# Editing a nanobody against an actinomycete flavin reductase

The target was a flavin reductase from Actinomycetes, and the sequence used may represent a single domain of it. The binding site lay across a set of strands, the end of a helix and the neighbouring loops, a surface that mixes charged, polar and hydrophobic side chains.

Target sequence: MFRRVVGRFATGVAIVTTVDDGVDHAMTVNAFTSVSLDPLLVMFCAERTARFHDTVLASGTWAVSVLPDGLRAASEHLATRGRPIAGQLDGYRVHRGPVTGAPVLSEALAAVECRTHAVHPAGDHSIVVGEVLSLDVPNPDAEPLIFHDGRYRRIAR

Starting nanobody (VHH): QVKLQESGGGLVQPGESLTLSCAVSVRISEIYTAGWYRQAPGKQREMVASINRKGSAIYLDSVKGRFTVSRDNTKNTVKLQMNSLKPEDTAIYYCNALSLVGYEAQNYWGQGTQVTVSS

Predicted starting complex, target first:
Amino acid sequence: MFRRVVGRFATGVAIVTTVDDGVDHAMTVNAFTSVSLDPLLVMFCAERTARFHDTVLASGTWAVSVLPDGLRAASEHLATRGRPIAGQLDGYRVHRGPVTGAPVLSEALAAVECRTHAVHPAGDHSIVVGEVLSLDVPNPDAEPLIFHDGRYRRIAR
Amino acid sequence: QVKLQESGGGLVQPGESLTLSCAVSVRISEIYTAGWYRQAPGKQREMVASINRKGSAIYLDSVKGRFTVSRDNTKNTVKLQMNSLKPEDTAIYYCNALSLVGYEAQNYWGQGTQVTVSS
């Protein structure tokens, strides 16, 4: 009932990425939002038992790549628990964020780089708040990948 | 309560160096990231340098190659080595730390130290 109800709220889909000891880490999220215009803050939610949770806190810097509708497979792969640690982003075009060095998906319709601003425990997740260090719209004509009713959707033409 | 105290600011000539130091009241192992921000009159505060627990650092583009941030775990301090100083580096410099208190991590700030590079 809870997942059914909250799934009625349509969202975009994003990949949160970080680099730790030279290893790239990534996780799919749809709990991503802007928080503040002064300072520029965004947030995402990370499950406390996910490997990504402790890794992103240890690194302290991360990027968000908002997914176009053509990258559904990346979303599904990077949401899968138990996926191999090495090579998570192999097969996708990435570049280094100019401020943080975190991997950014080159096909993203929008990207931000962040330094962690605050972390708040919230049940089985943490709310990770980031100060925005860079902003980009690398693919301004790309259409978003949508998540609604537990299904991937796209914007109607 | 996390307290941060900066020292090392002052007035210098262009091309000179300064070292800023920040004493931290908790063990440095309890700090996820530490760093330095600066604010010039009439401008927004900007991140100058940030360093994580493993020593990985990021820098504002205009200071890359001139500034170095470091952590000294034995003295519980964060330092900013500033070389080749320019008049545009004139600002109040603030130490910053993201520290775990209980189950939350929050940013803590020092009082600031003035750095003035004469024109």
């Amino acid at each position: 009932m809870f997942r059914r109800v909250v799934g009625r709220f349509a969202t975009g889909v994003a990949i949160v990425t970080t680099v730790d000891d030279g290893v790239d880490h990534a996780m799919t999220v749809n709990a991503f939002t802007s928080v503040s215009l002064d300072p520029l803050l965004v947030m995402f939610c990370a499950e406390r038992t996910a490997r990504f949770h402790d890794t992103v806190l240890a690194s302290g810097t991360w990027a968000v790549s908002v997914l176009p509708d053509g990258l559904r497979a990346a979303s599904e792969h990077l949401a899968t628990r138990g996926r191999p640690i090495a090579g998570q982003l192999d097969g996708y075009r990435v570049h280094r964020g100019p401020v943080t060095g975190a991997p950014v998906l080159s096909e993203a319709l929008a990207a931000v780089e962040c330094r962690t601003h605050a972390v708040h425990p919230a049940g089985d997740h943490s709310i990770v708040v980031g100060e925005v260090l860079s902003l980009d719209v690398p693919n301004p004509d790309a259409e978003p990948l949508i998540f609604h009713d537990g299904r991937y959707r796209r914007i109607a033409r | 309560q996390v307290k941060l105290q900066e020292s090392g600011g002052g007035l210098v000539q262009p091309g000179e160096s300064l070292t800023l130091s920040c004493a931290v009241s908790v063990r440095i192992s309890e700090i996820y990231t530490a760093g330095w921000y600066r604010q010039a009159p009439g401008k927004q505060r900007e991140m100058v340098a940030s360093i994580n627990r493993k020593g990985s650092a990021i820098y504002l583009d205009s200071v890359k190659g001139r500034f170095t941030v470091s952590r000294d775990n034995t003295k519980n301090t964060v330092k900013l080595q500033m070389n080749s100083l320019k008049p545009e580096d004139t600002a109040i410099y603030y130490c910053n730390a993201l520290s775990l208190v209980g189950y939350e991590a929050q940013n803590y700030w020092g009082q600031g130290t003035q750095v003035t590079v004469s024109s």

All structures and binding outcomes described here were predicted by computer, not measured. Residues are numbered sequentially along each chain rather than by an antibody scheme. In each round, an edit to the nanobody was applied to the best design so far and compared with it.

## 1. N96Y

The CDR3 edit N96Y was predicted to diminish binding sharply. Asn96 had formed a hydrogen bond with the target's Arg115, and with tyrosine in its place no reliable bound arrangement emerged. The nanobody's Thr33, Tyr37 and Ser50 also bonded to this arginine, so there was probably little room for an aromatic ring.

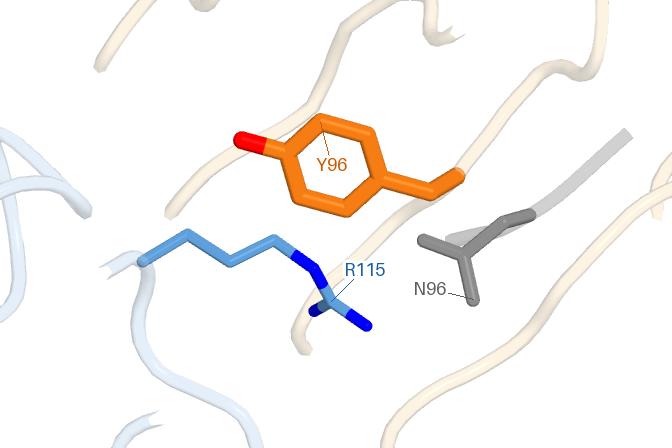
N96Y beside the target's Arg115, with the old side chain in gray, the new one in orange and target residues in blue. Only one of the repeated predictions is pictured each time, with dashes for its possible hydrogen bonds; the text follows the consensus of the predictions, so the two can differ.

## 2. N107Q

With N107Q, also in CDR3, predicted affinity decreased steeply. Asn107 had rested against the target's His117 and hydrogen-bonded to its backbone, whereas the glutamine variant could not be docked with confidence. Glutamine carries the same amide one carbon further out, which may have left it poorly placed for that bond.

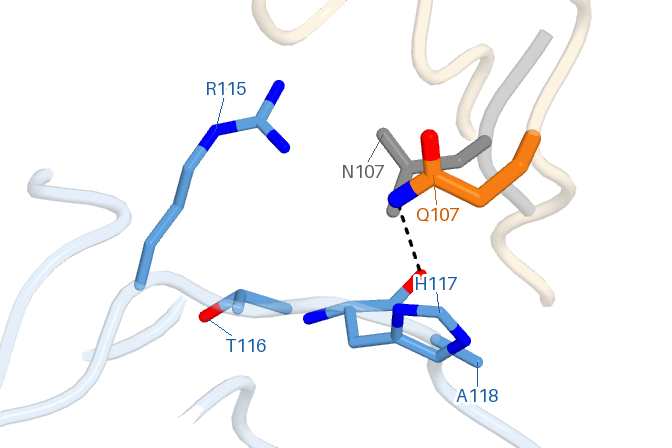
N107Q with target residues Arg115, Thr116, His117 and Ala118.

## 3. N52L

N52L, in CDR2, underperformed by a wide margin in silico. Asn52 had lain against the target's Ser59, at the end of the helix, and formed a hydrogen bond to its backbone. Leucine is similar in size but has no polar group to offer, a plausible reason why the complex became uncertain.

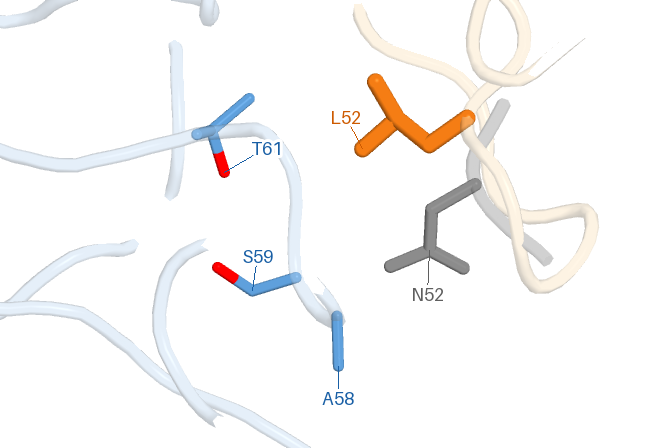
N52L near Ala58, Ser59 and Thr61 of the target.

## 4. L98S

Predicted binding was greatly reduced by the CDR3 edit L98S. Leu98 had packed against the target's Thr116, but the small serine made no consistent contact. The nanobody's Tyr103 picked up a contact with the target's Arg48, evidently without making up for the loss of hydrophobic bulk.

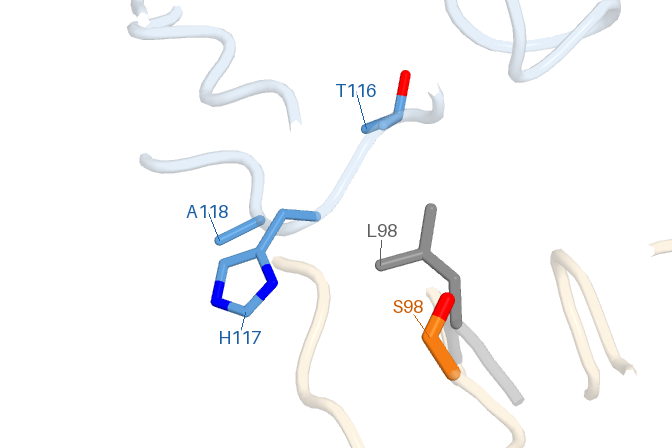
L98S alongside target residues Thr116, His117 and Ala118.

## 5. L98H

At the same position, L98H decreased predicted affinity, though less severely than serine. The histidine lay against the target's His117 and hydrogen-bonded to the backbone of Thr116 and His117, while the nanobody's Asn107 lost its own bond to the His117 backbone. The new bonds thus seem to have come at the expense of an existing one. Neither polar replacement matched leucine, which was retained.

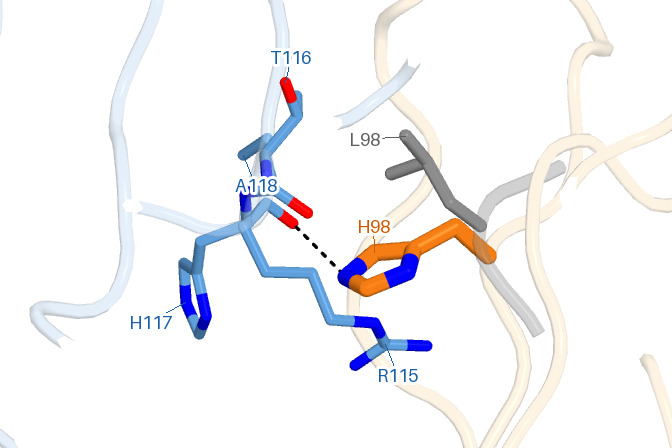
L98H with the target's strand from Arg115 to Ala118.

## 6. I58L

The CDR2 edit I58L was predicted to weaken binding substantially. Ile58 had sat against the target's Thr61, Val99 and Thr100; leucine kept the threonines but lost Val99. Since these side chains are isomers, the result suggests that the position of the branch mattered, and that hydrophobicity alone was not enough.

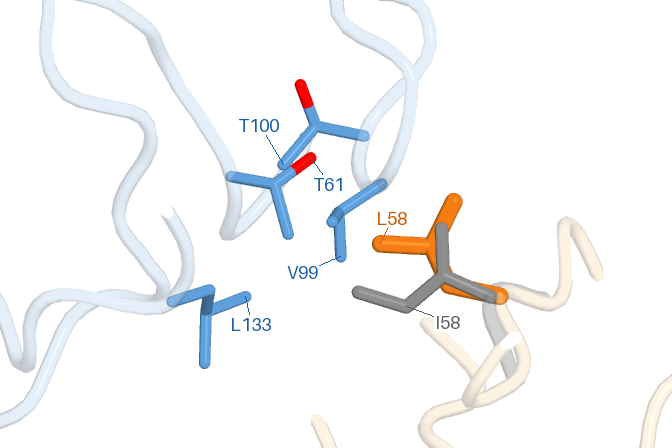
I58L among target residues Thr61, Val99, Thr100 and Leu133.

## 7. Y32D

Y32D, in CDR1, underperformed in silico. Tyr32 had only grazed the target's Leu57, and aspartate had no stable partner. Elsewhere, the nanobody's Leu100 met the target's Val119 and its Tyr103 met Arg48 and His53, but its Thr33 lost the hydrogen bond to Arg115. These scattered changes hint that the tyrosine helped position the loops.

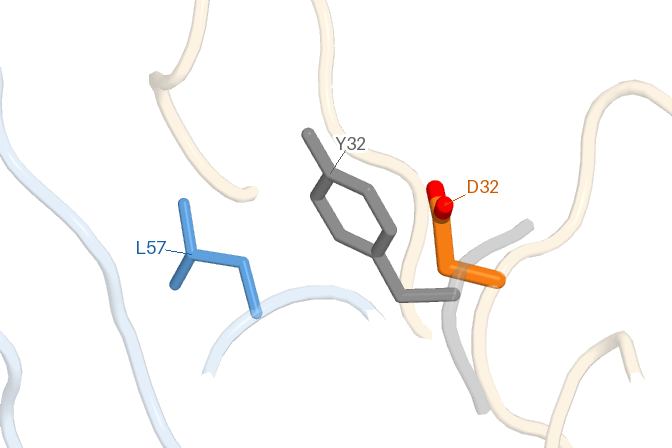
Y32D and the target's Leu57.

## 8. K54G

Predicted affinity fell heavily with K54G in CDR2. Lys54 had formed salt bridges with the target's Asp20 and Asp21, and the glycine variant yielded no dependable complex. The likeliest cause was the loss of a positive charge facing this acidic pair, although glycine may also have loosened the loop.

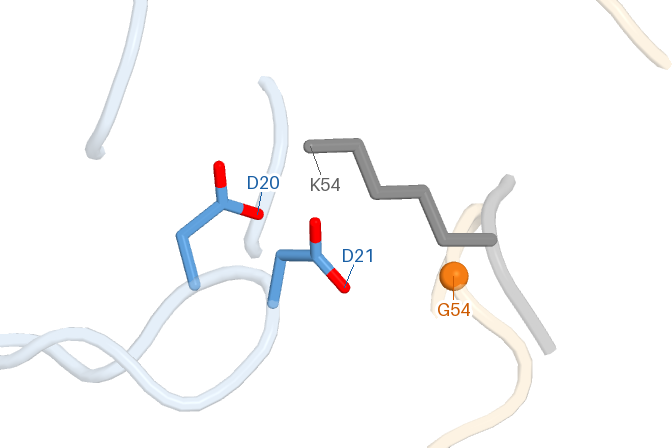
K54G opposite Asp20 and Asp21 of the target.

## 9. T33L

The CDR1 edit T33L was predicted to boost binding. Thr33 had touched the target's Gly60 and hydrogen-bonded to Arg115. Leucine gave up that bond but packed against Gly60, Arg115 and Thr116. Because Arg115 had other polar partners, the broader nonpolar contact was probably worth more than the hydroxyl. T33L was carried forward in the best design so far.

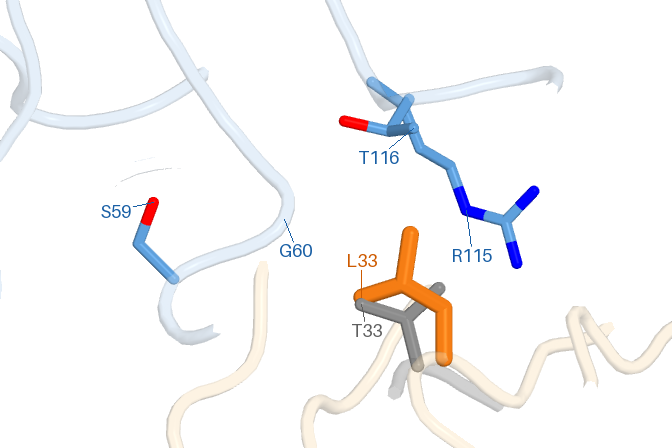
T33L with target residues Ser59, Gly60, Arg115 and Thr116.

## 10. N107T

Predicted binding was reduced when N107T was introduced. Like asparagine, threonine formed a hydrogen bond to the backbone of the target's His117, but in CDR2 the nanobody's Ile58 lost contact with the target's Thr61. The local contacts did not explain the decline; the shorter, branched side chain may have shifted the whole nanobody a little.

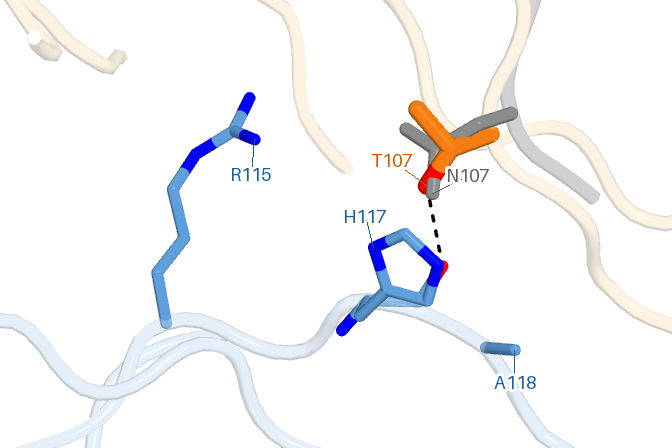
N107T near the target's Arg115, His117 and Ala118.

## 11. N107G

N107G lowered predicted affinity. Glycine lost the bond to the target's His117 backbone and made no lasting contact. The nanobody's Leu98 gained contact with His117, while its Lys54 ceased to pack against the target's Asp21. Longer, branched and absent side chains had all fared worse than Asn107, suggesting that its particular reach and shape suited this strand.

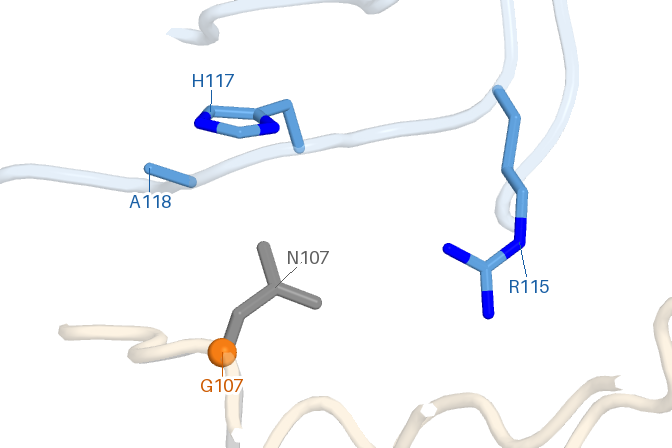
N107G shown with target residues Arg115, His117 and Ala118.

## 12. S50A

The CDR2 edit S50A was predicted to diminish binding. Ser50 had both touched and hydrogen-bonded to the target's Arg115. Alanine, which lacks only the hydroxyl, did neither consistently, and the nanobody's Leu33 lost contact with the target's Thr116. Unlike the hydroxyl of Thr33, this one was removed with no added packing in exchange, which may explain the different outcome.

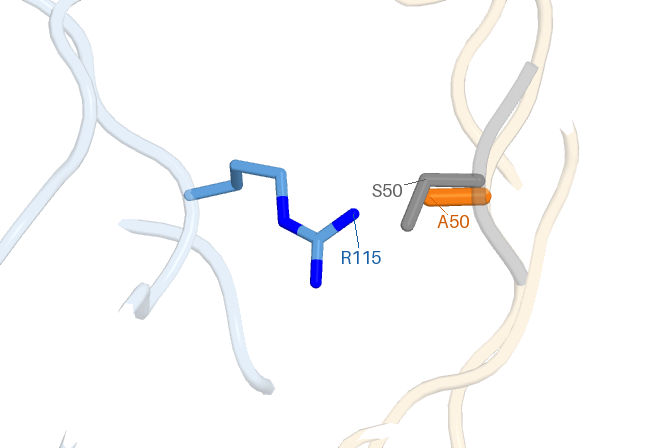
S50A beside Arg115 of the target.

## 13. Y103G

With Y103G in CDR3, predicted affinity decreased. Tyr103 had packed against the target's Pro121, a favourable kind of pairing between aromatic and proline rings, whereas glycine merely brushed Val119 and Pro121. A hydrogen bond appeared between the nanobody's framework Gln44 and the target's Asp38, but apparently did not compensate.

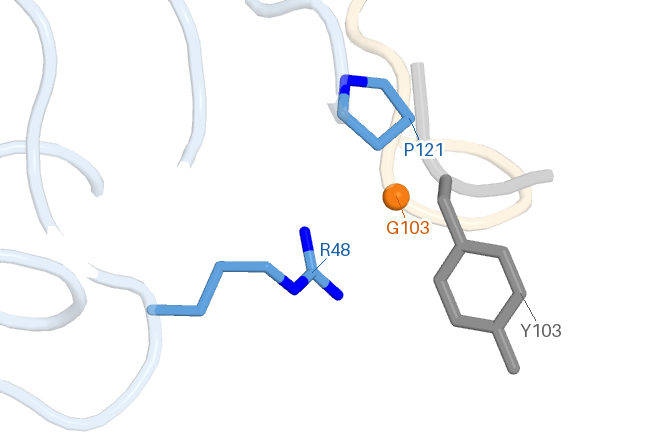
Y103G with the target's Arg48 and Pro121.

## 14. E104S

E104S, in CDR3, outperformed the best design so far in silico. Glu104 had rested on the target's Pro121, while serine made only glancing contact with Val119 and Pro121. The nanobody's Asn107 gained a further hydrogen bond to the target's His117. Removing a charge with no salt-bridge partner from a nonpolar patch may have let the loop settle more favourably. E104S was kept alongside T33L.

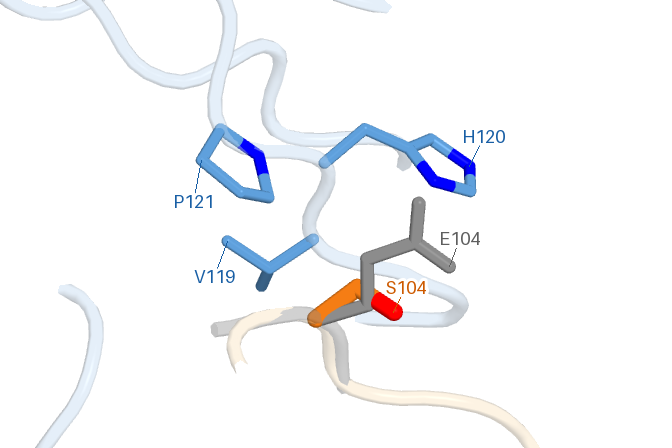
E104S near target residues Val119, His120 and Pro121.

## 15. Q106Y

Predicted binding was essentially unchanged by the CDR3 edit Q106Y. Gln106 had scarcely reached the target's His120, and tyrosine packed against it. The added contact brought no evident benefit, perhaps because it lay at the margin of the interface, and the glutamine stayed.

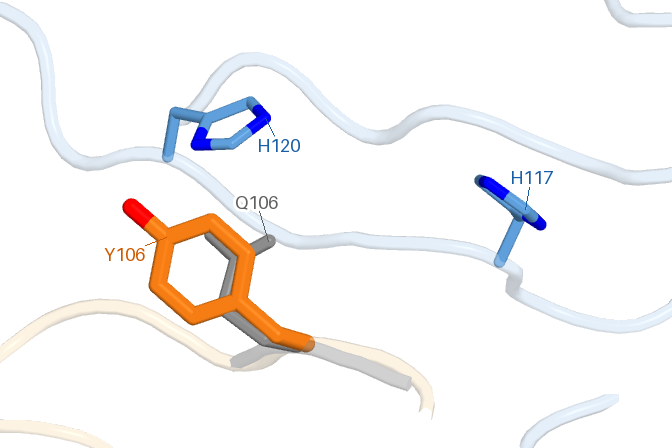
Q106Y with His117 and His120 of the target.

## 16. A105L

Predicted affinity increased with A105L in CDR3. Ala105 had packed against the target's Val119 and shared a backbone-to-backbone hydrogen bond with it. Leucine preserved both interactions and also reached the target's Leu57. It appears to have filled hydrophobic space between strand and helix without disturbing the backbone pairing, and the edit was retained.

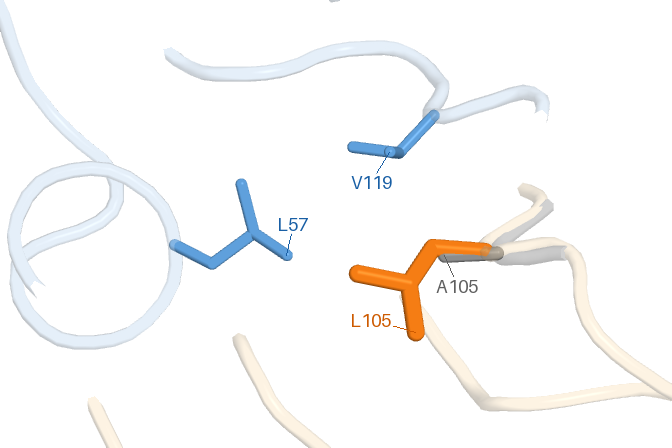
A105L with the target's Leu57 and Val119.

## The resulting design

The best design overall carried T33L+E104S+A105L. Its interface was modelled with confidence, and its predicted binding was greatly improved over that of the starting nanobody.

Final sequence: QVKLQESGGGLVQPGESLTLSCAVSVRISEIYLAGWYRQAPGKQREMVASINRKGSAIYLDSVKGRFTVSRDNTKNTVKLQMNSLKPEDTAIYYCNALSLVGYSLQNYWGQGTQVTVSS

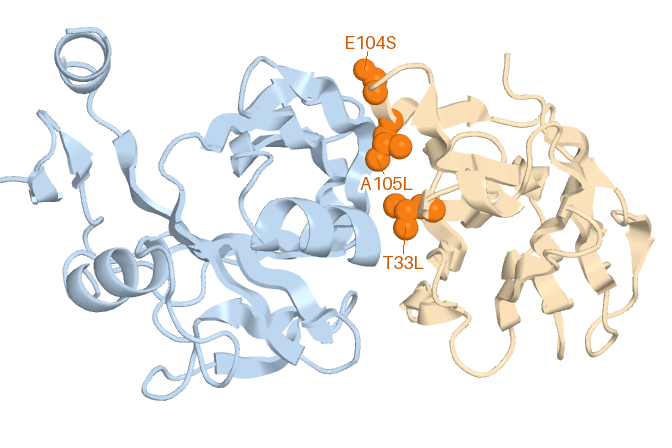
The whole final complex, with the target in pale blue, the nanobody in pale orange and the side chains that differ from the start as orange spheres.

## What the target wants from a binder

The predictions favoured a polar network around the target's Arg115, supplied by the nanobody's Ser50 and Asn96, together with Tyr37, which also bonded to the target's Glu131 but was never varied. They also favoured Asn52 and Asn107 as partners for the target backbone at Ser59 and His117, and a positive charge at nanobody position 54, facing Asp20 and Asp21.

Around these anchors, the predictions preferred well-fitted hydrophobic side chains. Pairing nanobody residues with target residues, these were Leu33 against Gly60, Arg115 and Thr116; Ile58 against Thr61, Val99 and Thr100; Leu98 against Thr116; Tyr103 against Pro121; and Leu105 between Leu57 and Val119. On the nanobody, a small neutral serine was preferred to glutamate at position 104, and tyrosine to aspartate at 32, while position 106 accepted glutamine or tyrosine.

The changes to avoid, according to the predictions, were a bulky ring at nanobody position 96, polar replacements for Leu98, and loss of the side chain or its polar group at 50, 52, 54, 103 or 107. Even conservative edits at Ile58 and Asn107 were disfavoured, and new contacts alone did not ensure a gain. Predicted binding improved where leucine extended the packing at a small residue, or where an unpaired charge was removed, with the main polar anchors left in place.